The target was an SRPBCC family protein from Alphaproteobacteria, possibly a single domain of it.

Target sequence: MNEFATLLEPGTVRLERMLPASIDTVWLYLTDSEKRGTWLGRGEMELHLGGKVEHLFDHATLSATPEDVPEKYKKYDCTTELLGTITAIDPPRLLAYTWNEGEAPDSEVMFELEPKGDMTLLTITHRKLPNRETIIGVSAGWHVHVGIMIQVLEGKNPPPFWGAFMPMEAEYEKRLP

Starting minibinder: MEELRRRLAEVATMTVISPLSENTYKLILRDRRGRPRFLDFEGSEEEFIAAARRLVDEVRAAQ

This is the structural model for those sequences.
């Protein structure tokens, strides 16, 4: 299985990852504020079409291991809020909502879950990304965040976020056209 | 609409139709080869159904 995100078409990336948990557990980690806060960002989510989605990112809290945030990313070393609106939902197998990368128009992320024995195949499709710089950052972001989720699901302490993100961003700079 | 859902089931393992507003519709499907397809549509429900039928035909032809 290719663990790296790929460009499906202009503005669209897809990441696939096998998760060591049941589909219902993974759904909880996508939708519950506390569970989602362990790997991505906490916040309320109104689980219906048109519902509000809140992410409060605090990357320093994702690992128990402290780190010095690289200078390039110091402006993100704080709680960052992202708001969205649910555009598709079919529990427990599909969730999509709008995603703002700081500039309009919004992009959109879709999560698909498929049971595979005791595990779950997660597919993330992120569409309407405006430029190559954003595509690289989003790809590296999902790669690292999903890696953190896997560690959390296994009861392990994930690595510090920025130390994992910086080399991954460089890797995607090389991989993506 | 029910006819559209029946046609979608012929070509897709998963479909979701989202009426986002009176004039905004979204269709997501996963074809039988596992590829996602998207239709983001602005227009009436009748116009959406026509556009979605064209997508069904494209998916069927590609399979």
């Amino acid at each position: 299985m290719n663990e790296f995100a790929t460009l499906l078409e202009p503005g669209t990336v897809r990441l696939e990852r096998m998760l060591p948990a049941s589909i219902d557990t993974v759904w909880l980690y996508l939708t519950d504020s506390e569970k989602r806060g362990t790997w991505l960002g906490r916040g309320e989510m109104e689980l219906h079409l048109g519902g509000k989605v809140e992410h409060l990112f605090d990357h320093a809290t994702l690992s128990a291991t402290p780190e010095d945030v690289p200078e390039k990313y110091k402006k993100y070393d704080c709680t960052t809020e992202l708001l969205g609106t649910i555009t598709a939902i079919d529990p427990p197998r599909l969730l999509a909502y709008t995603w703002n990368e700081g500039e309009a128009p919004d992009s959109e992320v879709m999560f698909e879950l498929e049971p595979k024995g005791d595990m779950t195949l997660l597919t993330i499709t992120h569409r309407k990304l405006p430029n190559r710089e954003t595509i690289i950052g989003v790809s590296a972001g999902w790669h690292v965040h999903v890696g953190i989720m896997i560690q959390v699901l296994e009861g392990k302490n994930p690595p510090p976020f920025w130390g994992a993100f910086m080399p991954m961003e460089a890797e995607y700079e090389k991989r993506l056209p | 609409m029910e006819e559209l859902r029946r046609r979608l089931a012929e070509v897709a393992t998963m479909t979701v139709i989202s009426p986002l507003s009176e004039n905004t519709y979204k269709l997501i499907l996963r074809d039988r080869r596992g590829r996602p397809r998207f239709l983001d549509f602005e227009g009436s429900e009748e116009e959406f159904i026509a556009a979605a039928r064209r997508l069904v035909d494209e998916v069927r032809a590609a399979q």

All structures and binding outcomes described here were computed rather than measured.

## Trial 1: L20M and F38Q

L20M and F38Q were predicted to make the binder far less potent than the starting design. Binder Leu20, on the first strand, had rested against target Leu49 and Thr87, and binder Phe38, on the third, against target Met110, Thr125 and Arg127. The variant had no reliable pose. Replacing an aromatic ring with polar glutamine may have cost packing, although the edits were not separated.

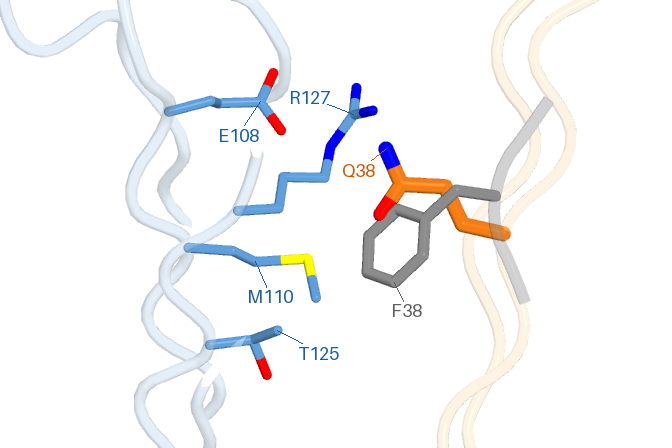
F38Q beside target Glu108, Met110, Thr125 and Arg127, with the old side chain gray, the new one orange and target residues blue. Dashes in these pictures mark polar contacts in a single prediction; only those that persist from model to model count as bonds in the text.

## Trial 2: R30H and D40M

Modelled binding worsened sharply with R30H and D40M. Binder Arg30, on the second strand, had formed a salt bridge with target Glu112 despite lying near target Arg14, and binder Asp40 had paired with target Arg127. No bound arrangement was predicted with confidence, plausibly because mostly uncharged histidine and nonpolar methionine could sustain neither ion pair.

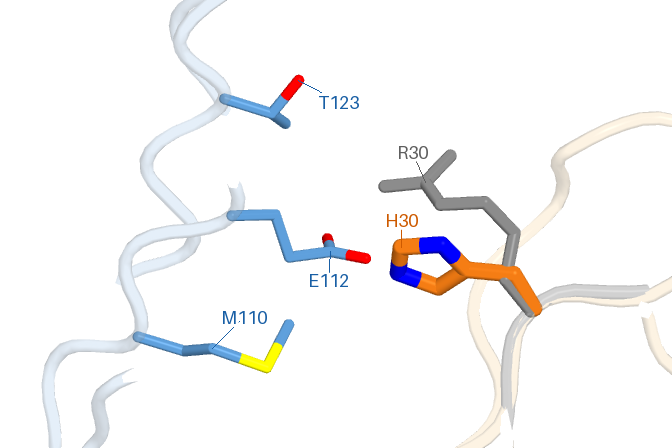
R30H, overlaid on the earlier design's pose, with target Met110, Glu112 and Thr123.

## Trial 3: S18Y and I28E

The predicted effect of S18Y and I28E on affinity was detrimental. Binder Ser18 had touched target Leu49 and hydrogen-bonded to the backbone of target Thr87, while binder Ile28 lay against target Leu94 and Met110. The variant's placement was uncertain. Tyrosine may have been too large for the serine site, and glutamate would have brought charge to a hydrophobic patch.

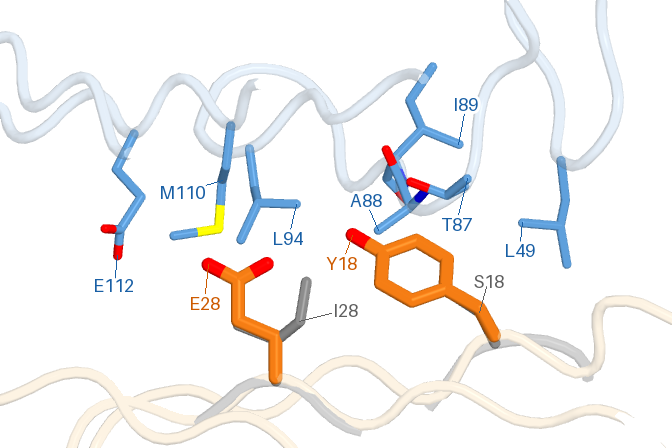
S18Y and I28E, overlaid on the earlier design's pose, with target Leu49, Thr87, Leu94 and Met110.

## Trial 4: K26R and F38W

With K26R and F38W in place, predicted binding was weaker than for the running best. Binder Lys26, on the second strand, had contacted target Thr87 and paired with target Glu108, close to the like-charged target Arg127. Both edits kept the side chain's character while adding bulk, and positions 26 and 38 both faced target Arg127. Crowding was possible, but no dependable pose emerged to show it.

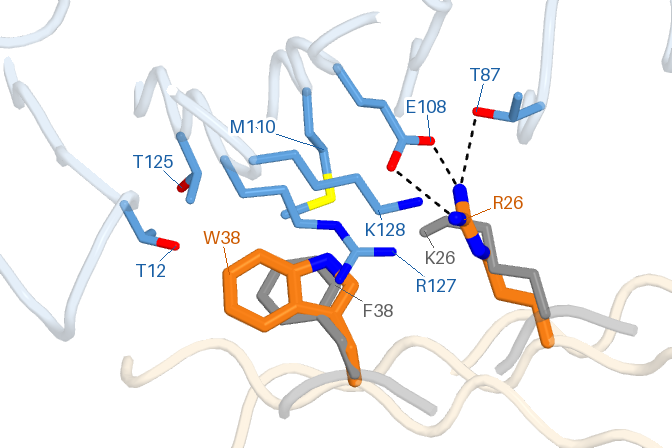
K26R and F38W with target Thr87, Glu108, Met110, Thr125 and Arg127.

## Trial 5: V16A and R30F

Bearing V16A and R30F, the binder was expected to bind less strongly. Binder Val16, on the first strand, had only grazed target Ala88, Asp90 and Leu94. The variant could not be placed reliably. Phenylalanine could not replace Arg30's salt bridge to target Glu112, a possible cause, though the smaller side chain at position 16 may also have mattered.

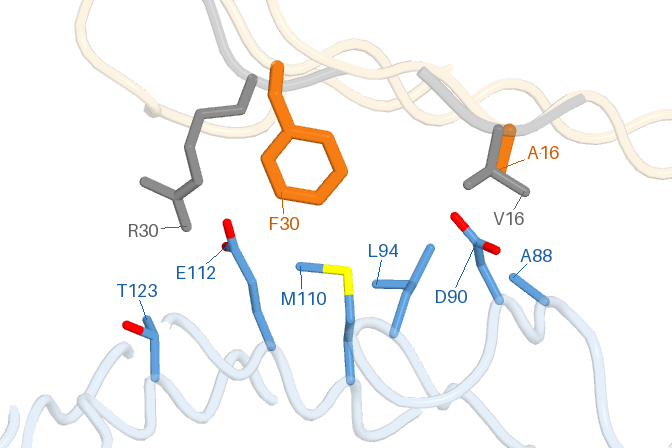
R30F and V16A with target Ala88, Asp90, Leu94, Met110 and Glu112.

## Trial 6: V16M and P36Y

V16M and P36Y were computed to destabilize binding. Binder Val16 had made only marginal contacts, as had binder Pro36, on the third strand near target Leu8 and Arg14. The larger replacements yielded no trustworthy pose, and such light contacts did not explain the loss. The starting design remained the running best.

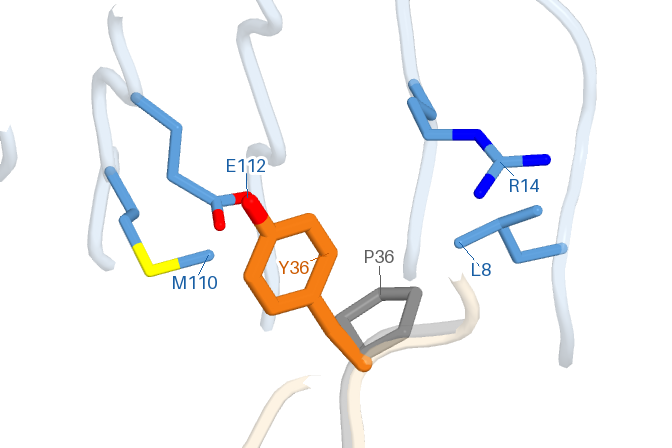
P36Y, overlaid on the earlier design's pose, with target Leu8, Arg14, Met110 and Glu112.

## Trial 7: L20M and S21G

L20M and S21G were predicted to make the binder more potent than the running best. Binder Met20 lay against target Leu49 and Thr87, as leucine had, and neither serine nor glycine at position 21 touched the target consistently. Binder Asp40 came near the like-charged target Glu108. These contacts did not account for the gain, although glycine might have eased the local backbone geometry. Both edits were carried forward.

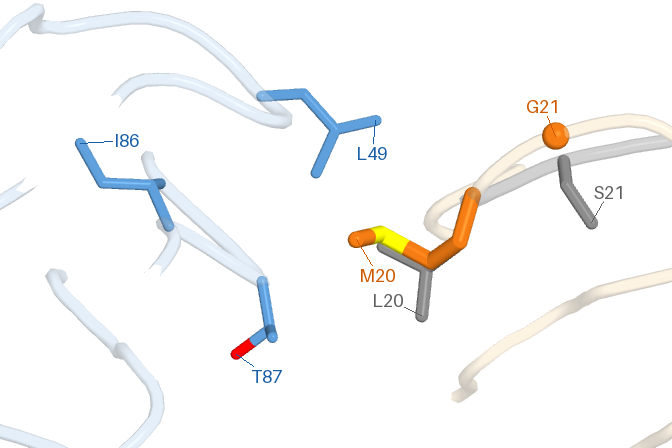
L20M and S21G with target Leu49, Ile86 and Thr87.

## Trial 8: M14W and K26L

Modelled binding improved greatly with M14W and K26L. On the binder's first strand, Met14 had reached only target Leu94, whereas the broad ring of Trp14 covered target Arg93, Leu94, Met110 and Glu112. Binder Lys26 had by then lacked its salt bridge and sat near target Arg127 and Lys128; leucine kept the contact with target Thr87 without the positive charge. Binder Asp40 also no longer lay close to target Glu108. Wider packing and reduced repulsion may both have helped, and this variant became the running best.

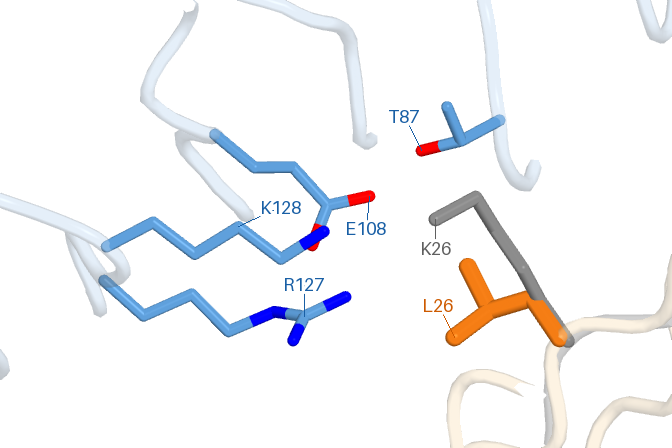
K26L with target Thr87, Glu108, Arg127 and Lys128.

## Trial 9: W14K and F38Y

The expected effect of W14K and F38Y on affinity was strongly detrimental. Binder Lys14 merely brushed target Arg93, Glu112 and Leu113, giving up the tryptophan's packing. Binder Tyr38 retained target Thr125 and Arg127 but lost Met110. A new contact between binder Pro36 and target Thr125 evidently did not compensate for two edits that each surrendered hydrophobic contact.

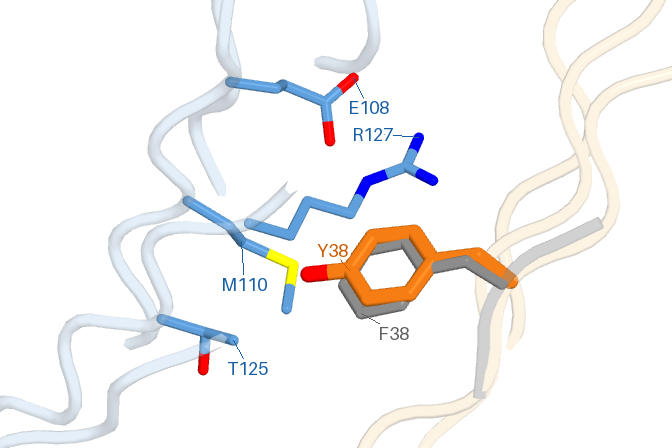
F38Y with target Glu108, Met110, Thr125 and Arg127.

## Trial 10: R30A and P36L

With R30A and P36L in place, predicted binding was much weaker than for the running best. Binder Ala30 lost the salt bridge to target Glu112, and position 36 shifted from target Leu8 to Met110. Binder Gly34 also lost its backbone hydrogen bond to target Arg14, and binder Arg35 its hydrogen bond to the target Leu8 backbone and its salt bridge to target Glu9. Proline may have held this segment in shape, but its role could not be separated from that of Arg30.

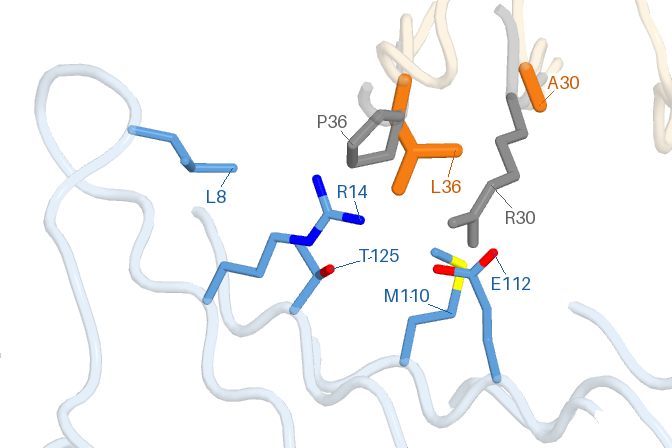
P36L and R30A with target Leu8, Arg14, Met110 and Glu112.

## Trial 11: P19H and Y25W

Bearing P19H and Y25W, the binder was predicted to bind with roughly unchanged strength. Binder His19 skimmed target Leu49, as proline had, and neither aromatic residue at position 25, on the second strand, made lasting contact. Both positions appeared peripheral, and neither edit was kept.

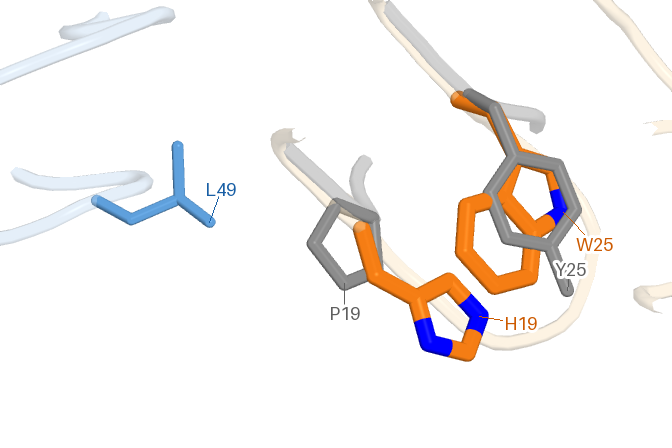
P19H and Y25W with target Leu49.

## Trial 12: W14N and F38Q

W14N and F38Q were computed to be strongly destabilizing for binding. Binder Trp14 and Phe38 had both packed against target Met110 and surrounding strand residues. With smaller polar amides in their places, no convincing pose remained, consistent with the loss of much of the binder's nonpolar contact surface.

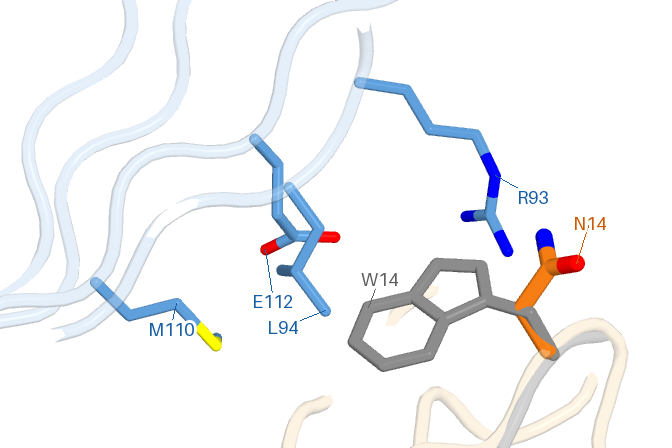
W14N, overlaid on the earlier design's pose, with target Arg93, Leu94, Met110 and Glu112.

## Trial 13: S18H and I28Y

S18H and I28Y were predicted to leave the binder far less potent than the running best. Binder Ser18 had hydrogen-bonded to the backbone of target Thr87, and binder Ile28 had lain against target Met110. The variant's position was unresolved. As in trial 3, these two sites changed together, so either might have required a compact side chain.

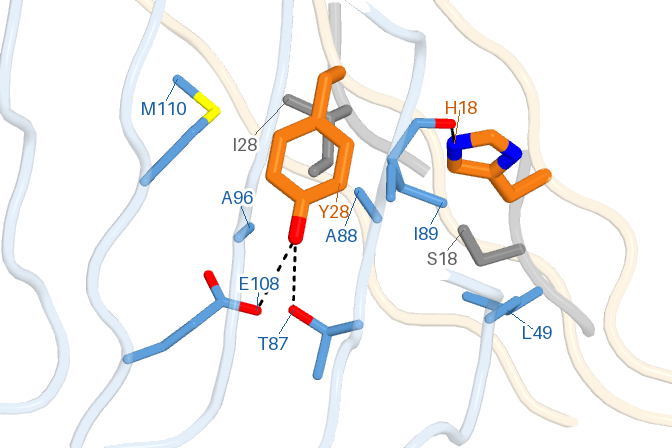
S18H and I28Y with target Leu49, Thr87, Ala88 and Met110.

## Trial 14: S18Y and P19F

Modelled binding worsened greatly with S18Y and P19F. Binder Ser18 and Pro19 had both bordered target Leu49, and the variant had no reliable pose. Because position 19 had already accepted histidine, disruption of the serine's close fit against target Thr87 seemed the likelier cause, though phenylalanine could not be excluded.

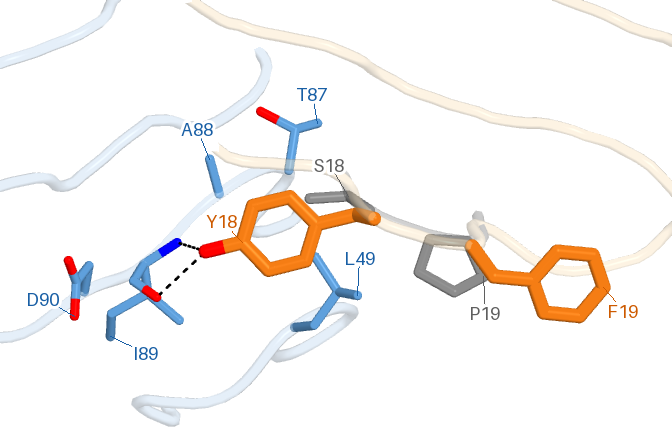
S18Y and P19F with target Leu49, Thr87, Ala88 and Ile89.

## Trial 15: R7L and W14R

Essentially no effect on affinity was expected from R7L and W14R. Position 7, in the binder's first helix, had no persistent target contact either way. Binder Arg14 gave up the tryptophan's packing for a salt bridge to target Glu112 and a hydrogen bond to the backbone of target Leu113, despite the nearby positive charge of target Arg93. These bonds, which lysine had not made in trial 9, may have offset the lost packing. The running best was retained.

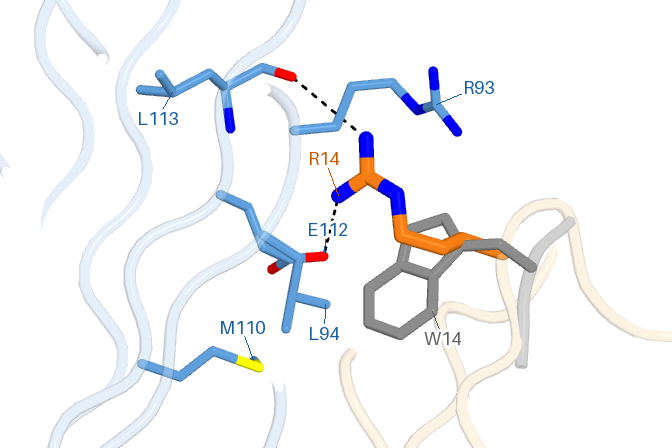
W14R with target Arg93, Leu94, Met110, Glu112 and Leu113.

## Trial 16: R35N and F38W

With R35N and F38W in place, predicted binding was about the same as for the running best. Binder Asn35 only grazed target Arg14, abandoning the arginine's bonds to target Leu8 and Glu9. Binder Trp38 kept target Thr125 and Arg127 but not Met110. The contacts did not explain why binding held, but these particular interactions appeared dispensable in this variant. Neither edit was adopted.

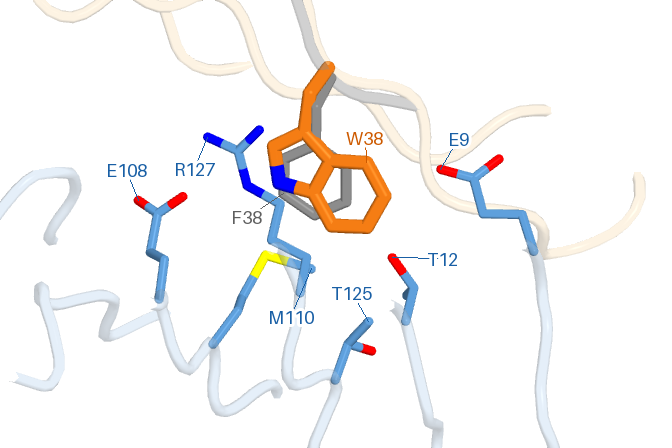
F38W with target Glu108, Met110, Thr125 and Arg127.

## Trial 17: P19H and M20L

Bearing P19H and M20L, the binder was predicted to bind more strongly. Binder His19 touched target Leu49 as lightly as proline had, and the restored Leu20 met target Leu49 and Thr87 just as methionine had. The contacts offered no explanation, and although P19H had been neutral alongside Y25W, neither edit was isolated. Both were kept.

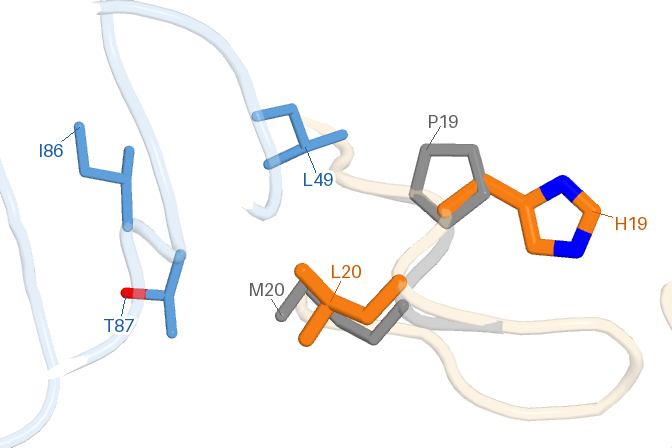
M20L and P19H with target Leu49, Ile86 and Thr87.

## Overall best design

The trial 17 variant was the overall best, with a confidently modelled interface and far stronger predicted binding than the starting design. It carried M14W, P19H, S21G and K26L.

Final sequence: MEELRRRLAEVATWTVISHLGENTYLLILRDRRGRPRFLDFEGSEEEFIAAARRLVDEVRAAQ

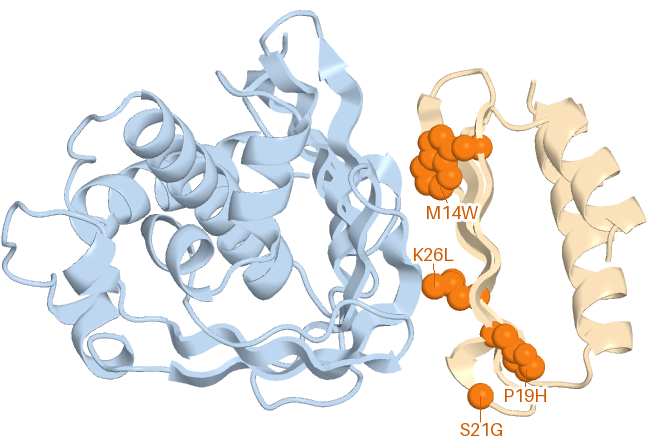
The whole final complex, with the target pale blue, the binder pale orange and side chains that differ from the start as orange spheres.

## What the target favored

The predictions favored a three-stranded binder surface that covered target Leu94 and Met110 with hydrophobic side chains: tryptophan at position 14, valine at 16, isoleucine at 28 and phenylalanine at 38, which also reached target Thr125 and Arg127. Arginine was a workable alternative at 14, and tryptophan at 38 was tolerated in one of two pairings. Around target Leu49 and Thr87, the preferred binder residues were a small, hydrogen-bonding serine at 18, leucine or methionine at 20, and uncharged leucine at 26.

Complementary charges accompanied this packing, with binder Arg30 paired to target Glu112 and binder Asp40 to target Arg127 and Lys128. Binder residues 34 to 36 engaged target Leu8, Glu9 and Arg14, although Arg35 appeared replaceable. His19 and Gly21 arrived in predicted improvements without a clear contact role.

The predictions disfavored variants with rings at 18, glutamate or tyrosine at 28, glutamine at 38, lysine or asparagine at 14, or replacements of Arg30 or Pro36. Because every trial combined two edits, these position-by-position preferences remained inferences.